# Fitting a helical minibinder to the strands and loops of primosomal protein N'

A surface that mixes exposed hydrophobic side chains with polar ones poses an awkward chemical problem: a binder has to cover the greasy groups without stranding their polar neighbours away from water. The site here, formed by strands and loops of primosomal protein N' (replication factor Y), a superfamily II helicase from Enterobacterales, was of that kind. All structures and binding outcomes described here came from computational prediction, and none was measured.

The target sequence, possibly a single domain of the protein: MQDTCPQCQQALTWQDGRWECPVCQQAYRREALCPQCQHPLQVLQACGAVDYFCQQGHGLISKKQVHFRYIPC

The starting minibinder, 80 residues long: SNHVFSKKEIKKKIKLIKSVLRWLKKQVKKYKLKKLKKDYKLAKSQLKKLKKESSRKKATRLIENTIMIIIAMFRIVKNQ

Predicted complex (target, then binder):
């Protein structure tokens, strides 16, 4: 699934550590949510690997199953 | 980068590591794999050292090492 602007559906671009809609000129941060409970996932990163973990009991969540949300910042 | 976690960040990382290891203990019992059990024991040992460590620089290295072990364990679990 493509990273798209929640307001206008245009593709977001990565700029200066944030996602940005080139049409709306709105910056976003990406939040990873558990597909089962919608709570924020913990991100563990080392040696080029990134894993997503649900502290609410759903364990390791594959990236393909993560629900990403774009939050205005 | 010579990043050093703040004391607040270290406390948050310890809480996260504890939560992950509780879940991983269940996976060790479920799959009964020697490599997974060995890595679990190593990560627990690193966590014990981390809880006792007063130097932020040393604690940061212990956190990084523990997370590397956890990610290796996640790869084993993903392959099951």
């Amino acid at each position: 699934m493509q990273d798209t602007c929640p307001q206008c559906q245009q593709a977001l671009t990565w700029q200066d550590g944030r996602w940005e809609c080139p049409v709306c000129q709105q910056a976003y941060r990406r939040e990873a949510l558990c597909p089962q409970c919608q709570h924020p996932l913990q991100v563990l990163q080392a040696c080029g690997a990134v894993d997503y973990f649900c502290q609410q009991g759903h364990g390791l969540i594959s990236k393909k199953q993560v629900h990403f949300r774009y939050i205005p910042c | 980068s010579n990043h050093v976690f703040s004391k607040k960040e270290i406390k948050k990382k310890i809480k996260l590591i504890k939560s992950v290891l509780r879940w991983l203990k269940k996976q060790v019992k479920k799959y009964k794999l020697k490599k997974l059990k060995k890595d679990y024991k190593l990560a627990k040992s690193q966590l014990k050292k981390l809880k006792k460590e007063s130097s932020r620089k040393k604690a940061t290295r212990l956190i990084e090492n523990t997370i590397m072990i956890i990610i290796a364990m996640f790869r084993i679990v993903k392959n099951q």

In the starting model, the binder's first helix laid L16, V20 and W23 across target Q42, F53, Q55, G59 and L60. Its third helix brought I67, M68, I71 and F74 against the region around target L44, while binder K78 formed a salt bridge with target D51. Each mutant of the binder was compared with the parent sequence, meaning the best design up to that point.

## R75->D

R75->D, in the third helix, gave a large predicted loss. The arginine had only grazed target A49, and the mutant could not be placed reliably, so the contacts did not explain the result. One possibility was repulsion between the new carboxylate and target D51.

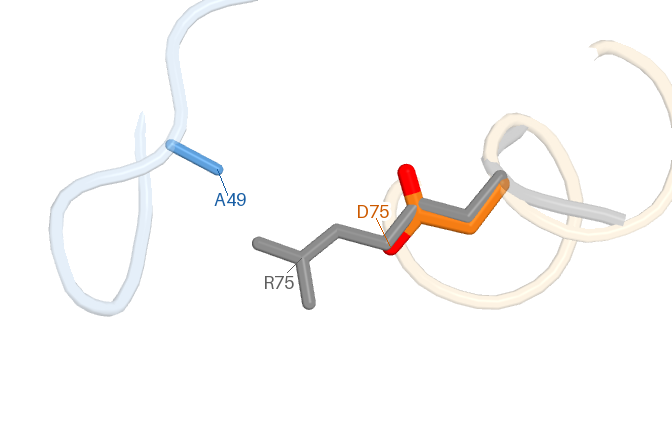
R75->D overlaid on the parent's pose near target A49, with the old side chain gray, the new one orange and target residues blue. Each close-up shows one of several predicted models, with close polar atoms joined by dashes; some don't hold up in repeat predictions, and the text doesn't count them.

## F74->A

F74->A scored above the parent sequence and was carried forward. From the third helix, the phenylalanine had touched target L44, D51, F53 and L60, whereas alanine kept only L60. In exchange, binder L16 and V20 both reached target L44, and V20 also met target L60. The ring had probably acted as a spacer, holding the first helix off the hydrophobic patch.

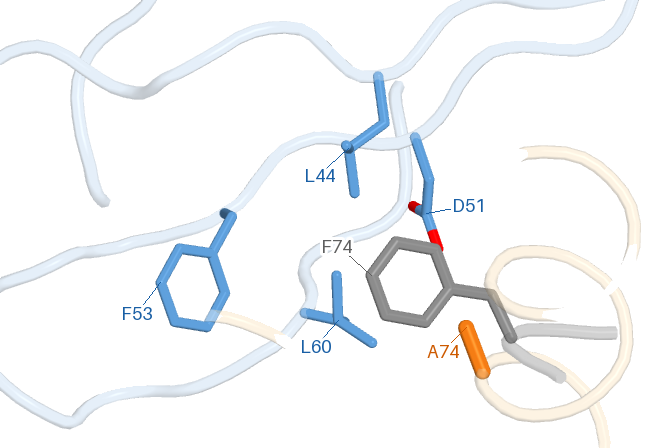
F74->A with target L44, D51, F53 and L60.

## I67->L

I67->L was predicted to impair binding severely. The third-helix isoleucine had rested on target L44, Q45 and A46, which leucine merely brushed. Binder I71 picked up target L44 but lost V50, and binder V20 and L24 both left target L60. Since the two side chains are isomers, the position of the branch seemed to matter more than hydrophobicity.

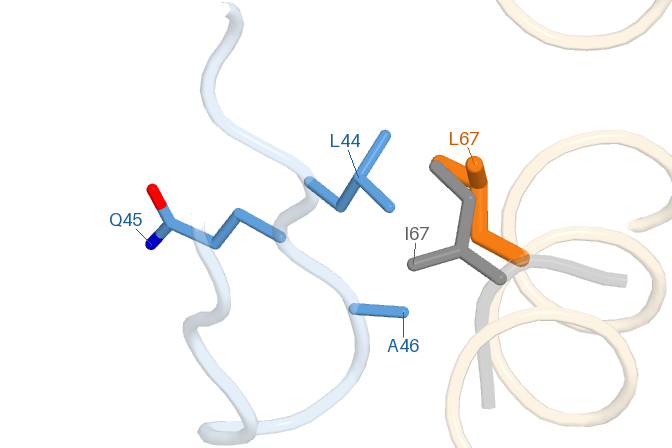
I67->L beside target L44, Q45 and A46.

## K78->L

K78->L left predicted binding essentially unchanged, and the lysine stayed. Near the end of the third helix, it had paired with target D51 and lain against L60, I61 and S62. Leucine retained only S62, and binder I71 lost target V50. The salt bridge apparently added little, as is common when water competes for both charges.

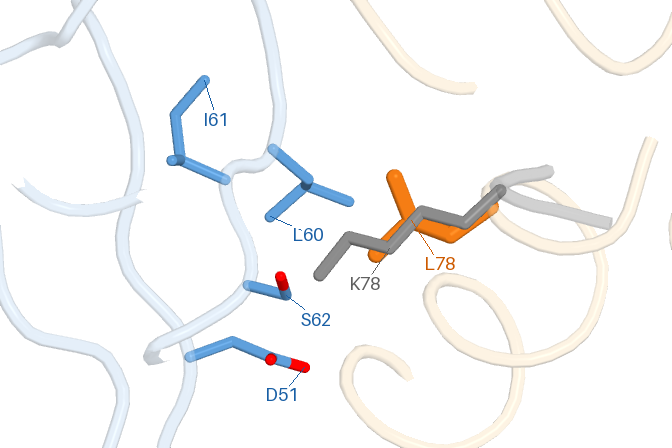
K78->L with target D51, L60, I61 and S62.

## V20->L

The V20->L mutant was expected to be a weaker binder. Valine, in the first helix, had touched target L44, F53 and L60, but leucine missed L60. Binder L16 traded target L44 for F53 and Q55, binder L24 lost target L60, and binder I71 replaced I67 on target L44. A single extra carbon seemed enough to disturb the seating of both helices.

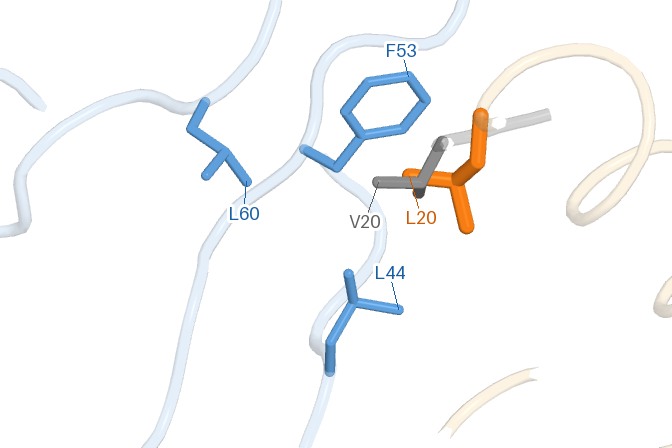
V20->L facing target L44, F53 and L60.

## V20->W

V20->W scored far below the parent sequence. Valine had nestled among target L44, F53 and L60, but with tryptophan no dependable bound arrangement emerged. The indole was most likely too large for that space.

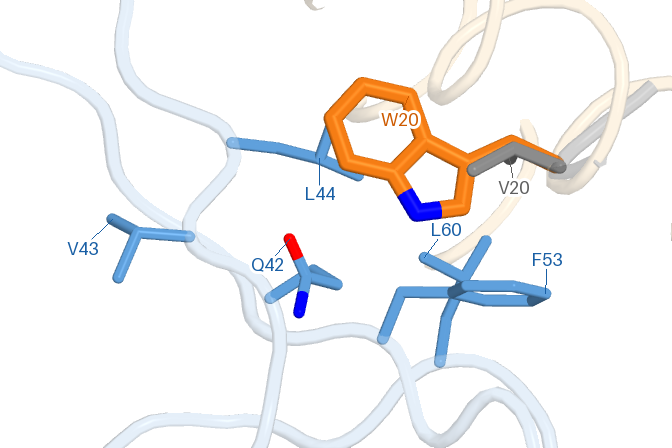
V20->W superimposed on the parent's pose, with target Q42, V43, L44, F53 and L60.

## I71->W

I71->W, in the third helix, brought a large predicted loss. By now the isoleucine sat on target A49 and V50, and tryptophan extended that footprint to Q45, A46 and D51. Binder E64 also gained target A46, but binder L24, I67 and M68 lost target L60, Q45 and A46, respectively. The indole appeared to make its contacts by prying its neighbours away.

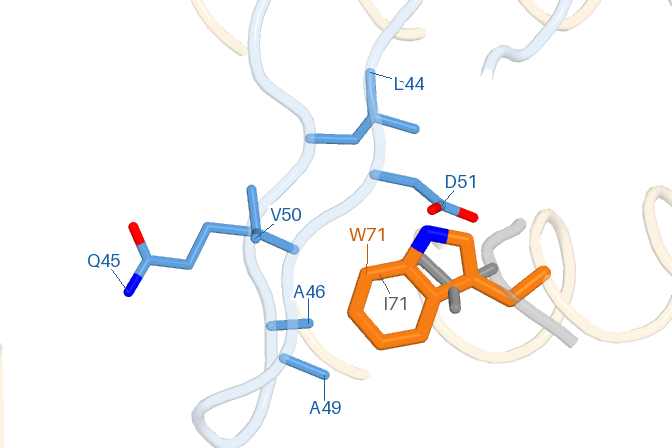
I71->W with target L44, Q45, A46, A49, V50 and D51.

## I71->F

I71->F was predicted to improve binding and joined F74->A in the parent sequence. Phenylalanine kept the isoleucine's contacts with target A49 and V50 and added L44, Q45, A46 and D51. The only loss elsewhere was between binder I67 and target Q45. Tryptophan had covered much the same surface, so the smaller ring's advantage probably lay in reaching target L44 while leaving the surrounding packing largely intact.

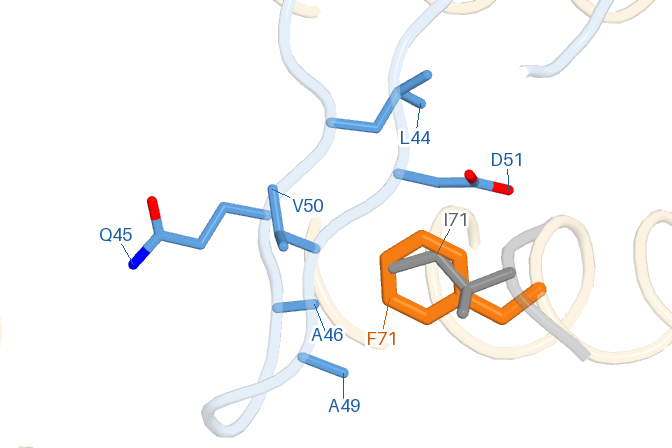
I71->F with target L44, Q45, A46, A49, V50 and D51.

## E64->K

E64->K scored about level with the parent sequence and was not kept. Glutamate and lysine alike only skimmed target A46 from the third helix. Tolerance of a charge reversal suggested that this position had no important electrostatic partner.

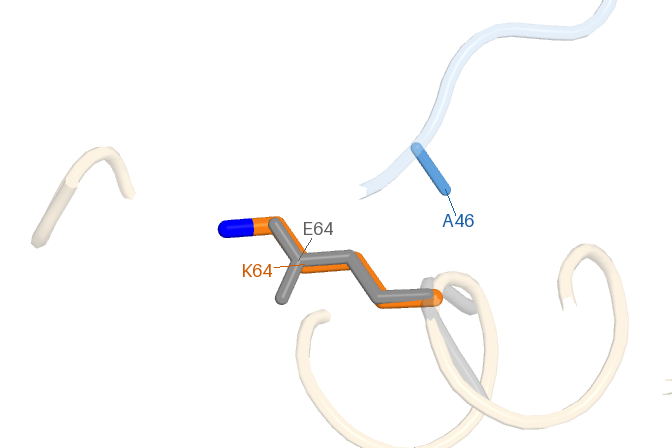
E64->K near target A46.

## E64->Q

E64->Q made no appreciable difference to predicted binding, so glutamate remained. The neutral amide made the same glancing approach to target A46. With negative, positive and neutral side chains all equivalent, the position looked to be mostly exposed to solvent.

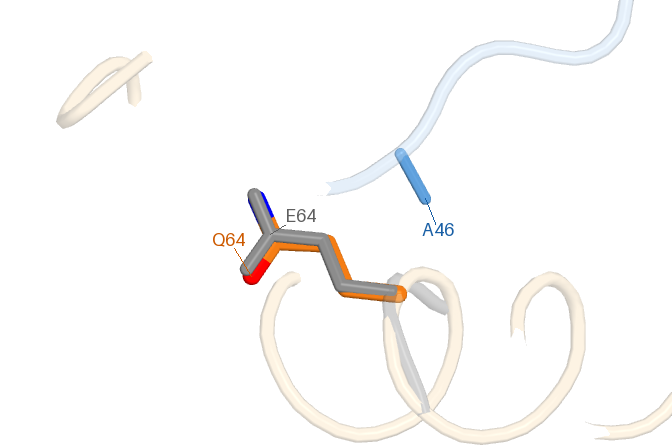
E64->Q near target A46.

## V20->F

With V20->F, the design was expected to be a much weaker binder. The mutant had no trustworthy pose in which to see what replaced valine's contacts with target L44, F53 and L60. Together with leucine and tryptophan, it pointed to a size limit that even an aromatic partner such as F53 could not offset.

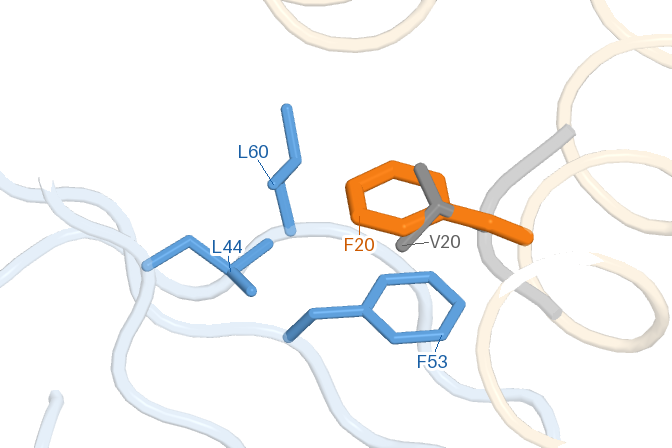
V20->F overlaid on the parent's pose, with target L44, F53 and L60.

## A74->L

A74->L produced a large predicted loss. Alanine had sat against target L60, while the leucine mutant could not be positioned with confidence. This fitted the idea that close approach needed a small residue here. Phenylalanine had been accommodated in the starting design, however, so the ring now at binder position 71 may have left less room.

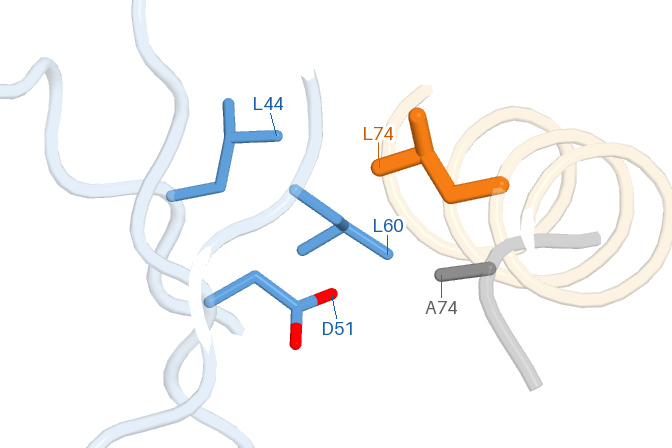
A74->L superimposed on the parent's pose, with target L44, D51 and L60.

## S19->D

S19->D, in the first helix, was predicted to be neutral and was not adopted. Serine had lain just within reach of target F53 and Q55, and aspartate formed a hydrogen bond to Q55. The new bond may only have repaid the cost of partly dehydrating a carboxylate.

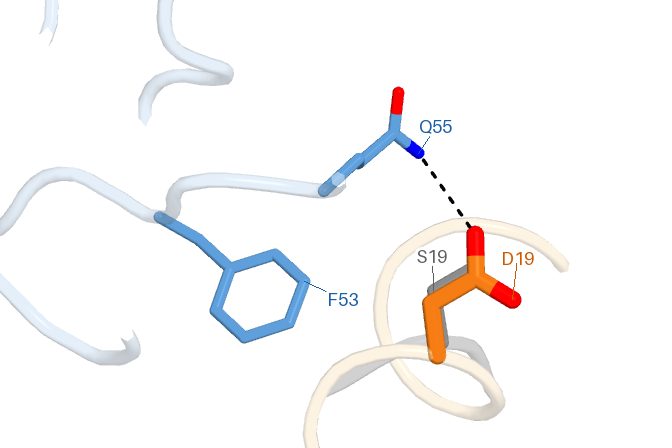
S19->D beside target F53 and Q55.

## I70->V

I70->V scored far below the parent sequence. Isoleucine had reached from the third helix to target L44, but valine made no persistent contact and the binder shifted. Binder V20 lost target L44 and L60, and binder W23 also lost L60. In the new pose, binder F71 met target F53 and L60, and binder L16 met target Q55. The missing methyl group had apparently helped hold the interface in register.

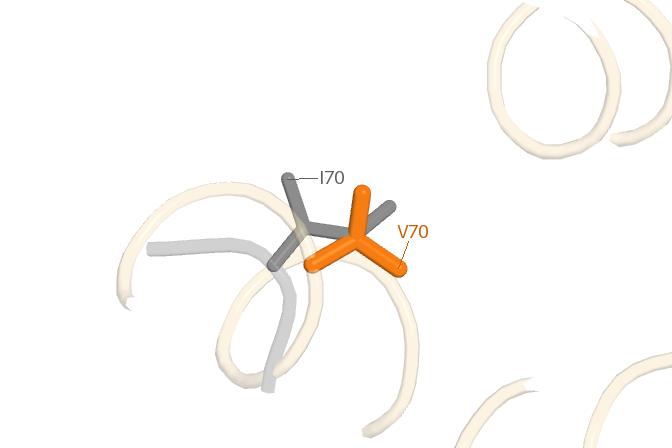
I70->V with the parent binder laid onto the new pose, where no target residue was close enough to draw.

## M68->V

M68->V gave neither a predicted gain nor a loss, and methionine was retained. It had lain over target A46 and C47, which the shorter valine scarcely reached. These third-helix contacts therefore seemed to be peripheral.

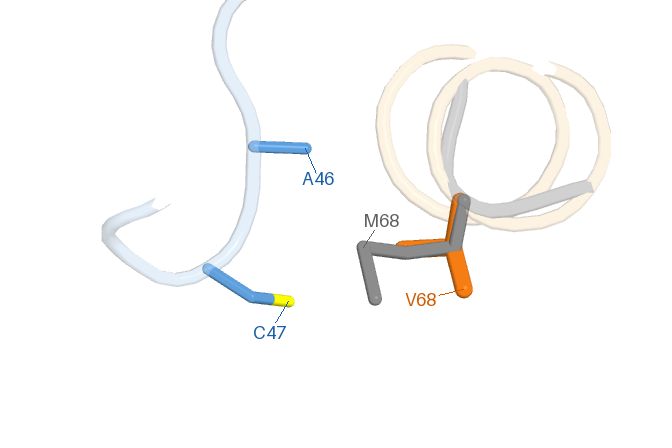
M68->V with target A46 and C47.

## L16->I

L16->I was predicted to impair binding. The first-helix leucine had spanned target Q42 and L44, whereas isoleucine held only Q42. Moving the branch toward the backbone probably withdrew the methyl group that reached L44, the reverse of the preference at binder position 67.

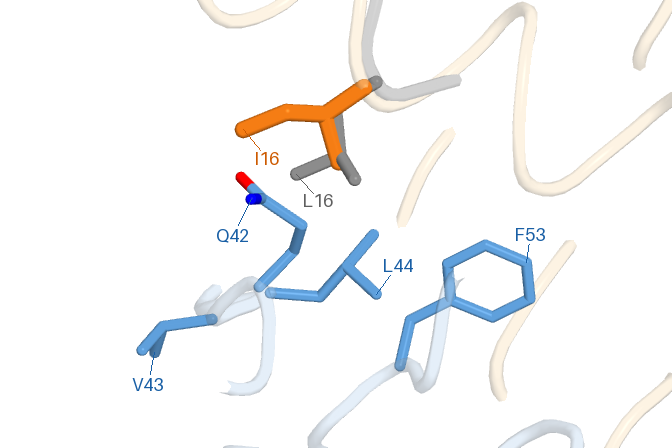
L16->I with target Q42, V43, L44 and F53.

## I71->F/F74->A and what the target asked of a binder

The best design carried I71->F/F74->A. It scored far above the starting minibinder, and its interface was predicted with confidence.

Its sequence: SNHVFSKKEIKKKIKLIKSVLRWLKKQVKKYKLKKLKKDYKLAKSQLKKLKKESSRKKATRLIENTIMIIFAMARIVKNQ

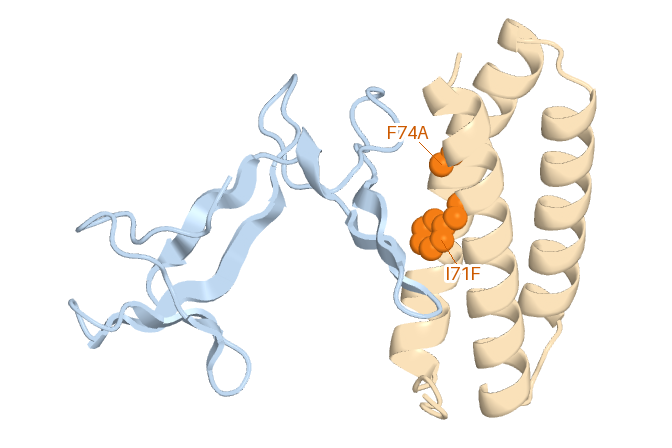
The whole final complex, with the target pale blue, the binder pale orange and the side chains of I71->F/F74->A as orange spheres.

The predictions favored two helices seated closely over target L44, F53 and L60. On the binder's first helix, that meant leucine at 16 for reach and a compact valine at 20, with W23 covering target F53, G59 and L60, although W23 was never varied. On the third helix, they favored isoleucine at 67 and 70, phenylalanine at 71 to lie across the strands, and alanine at 74, apparently to let the first helix close in.

The models were largely indifferent to the mutations tried at binder positions 19, 64, 68 and 78, even when a hydrogen bond appeared or a salt bridge vanished. They disfavored extra bulk at 20 or 74, tryptophan at 71, aspartate at 75, and seemingly conservative aliphatic swaps at 16, 67 and 70, each of which loosened a contact with target L44.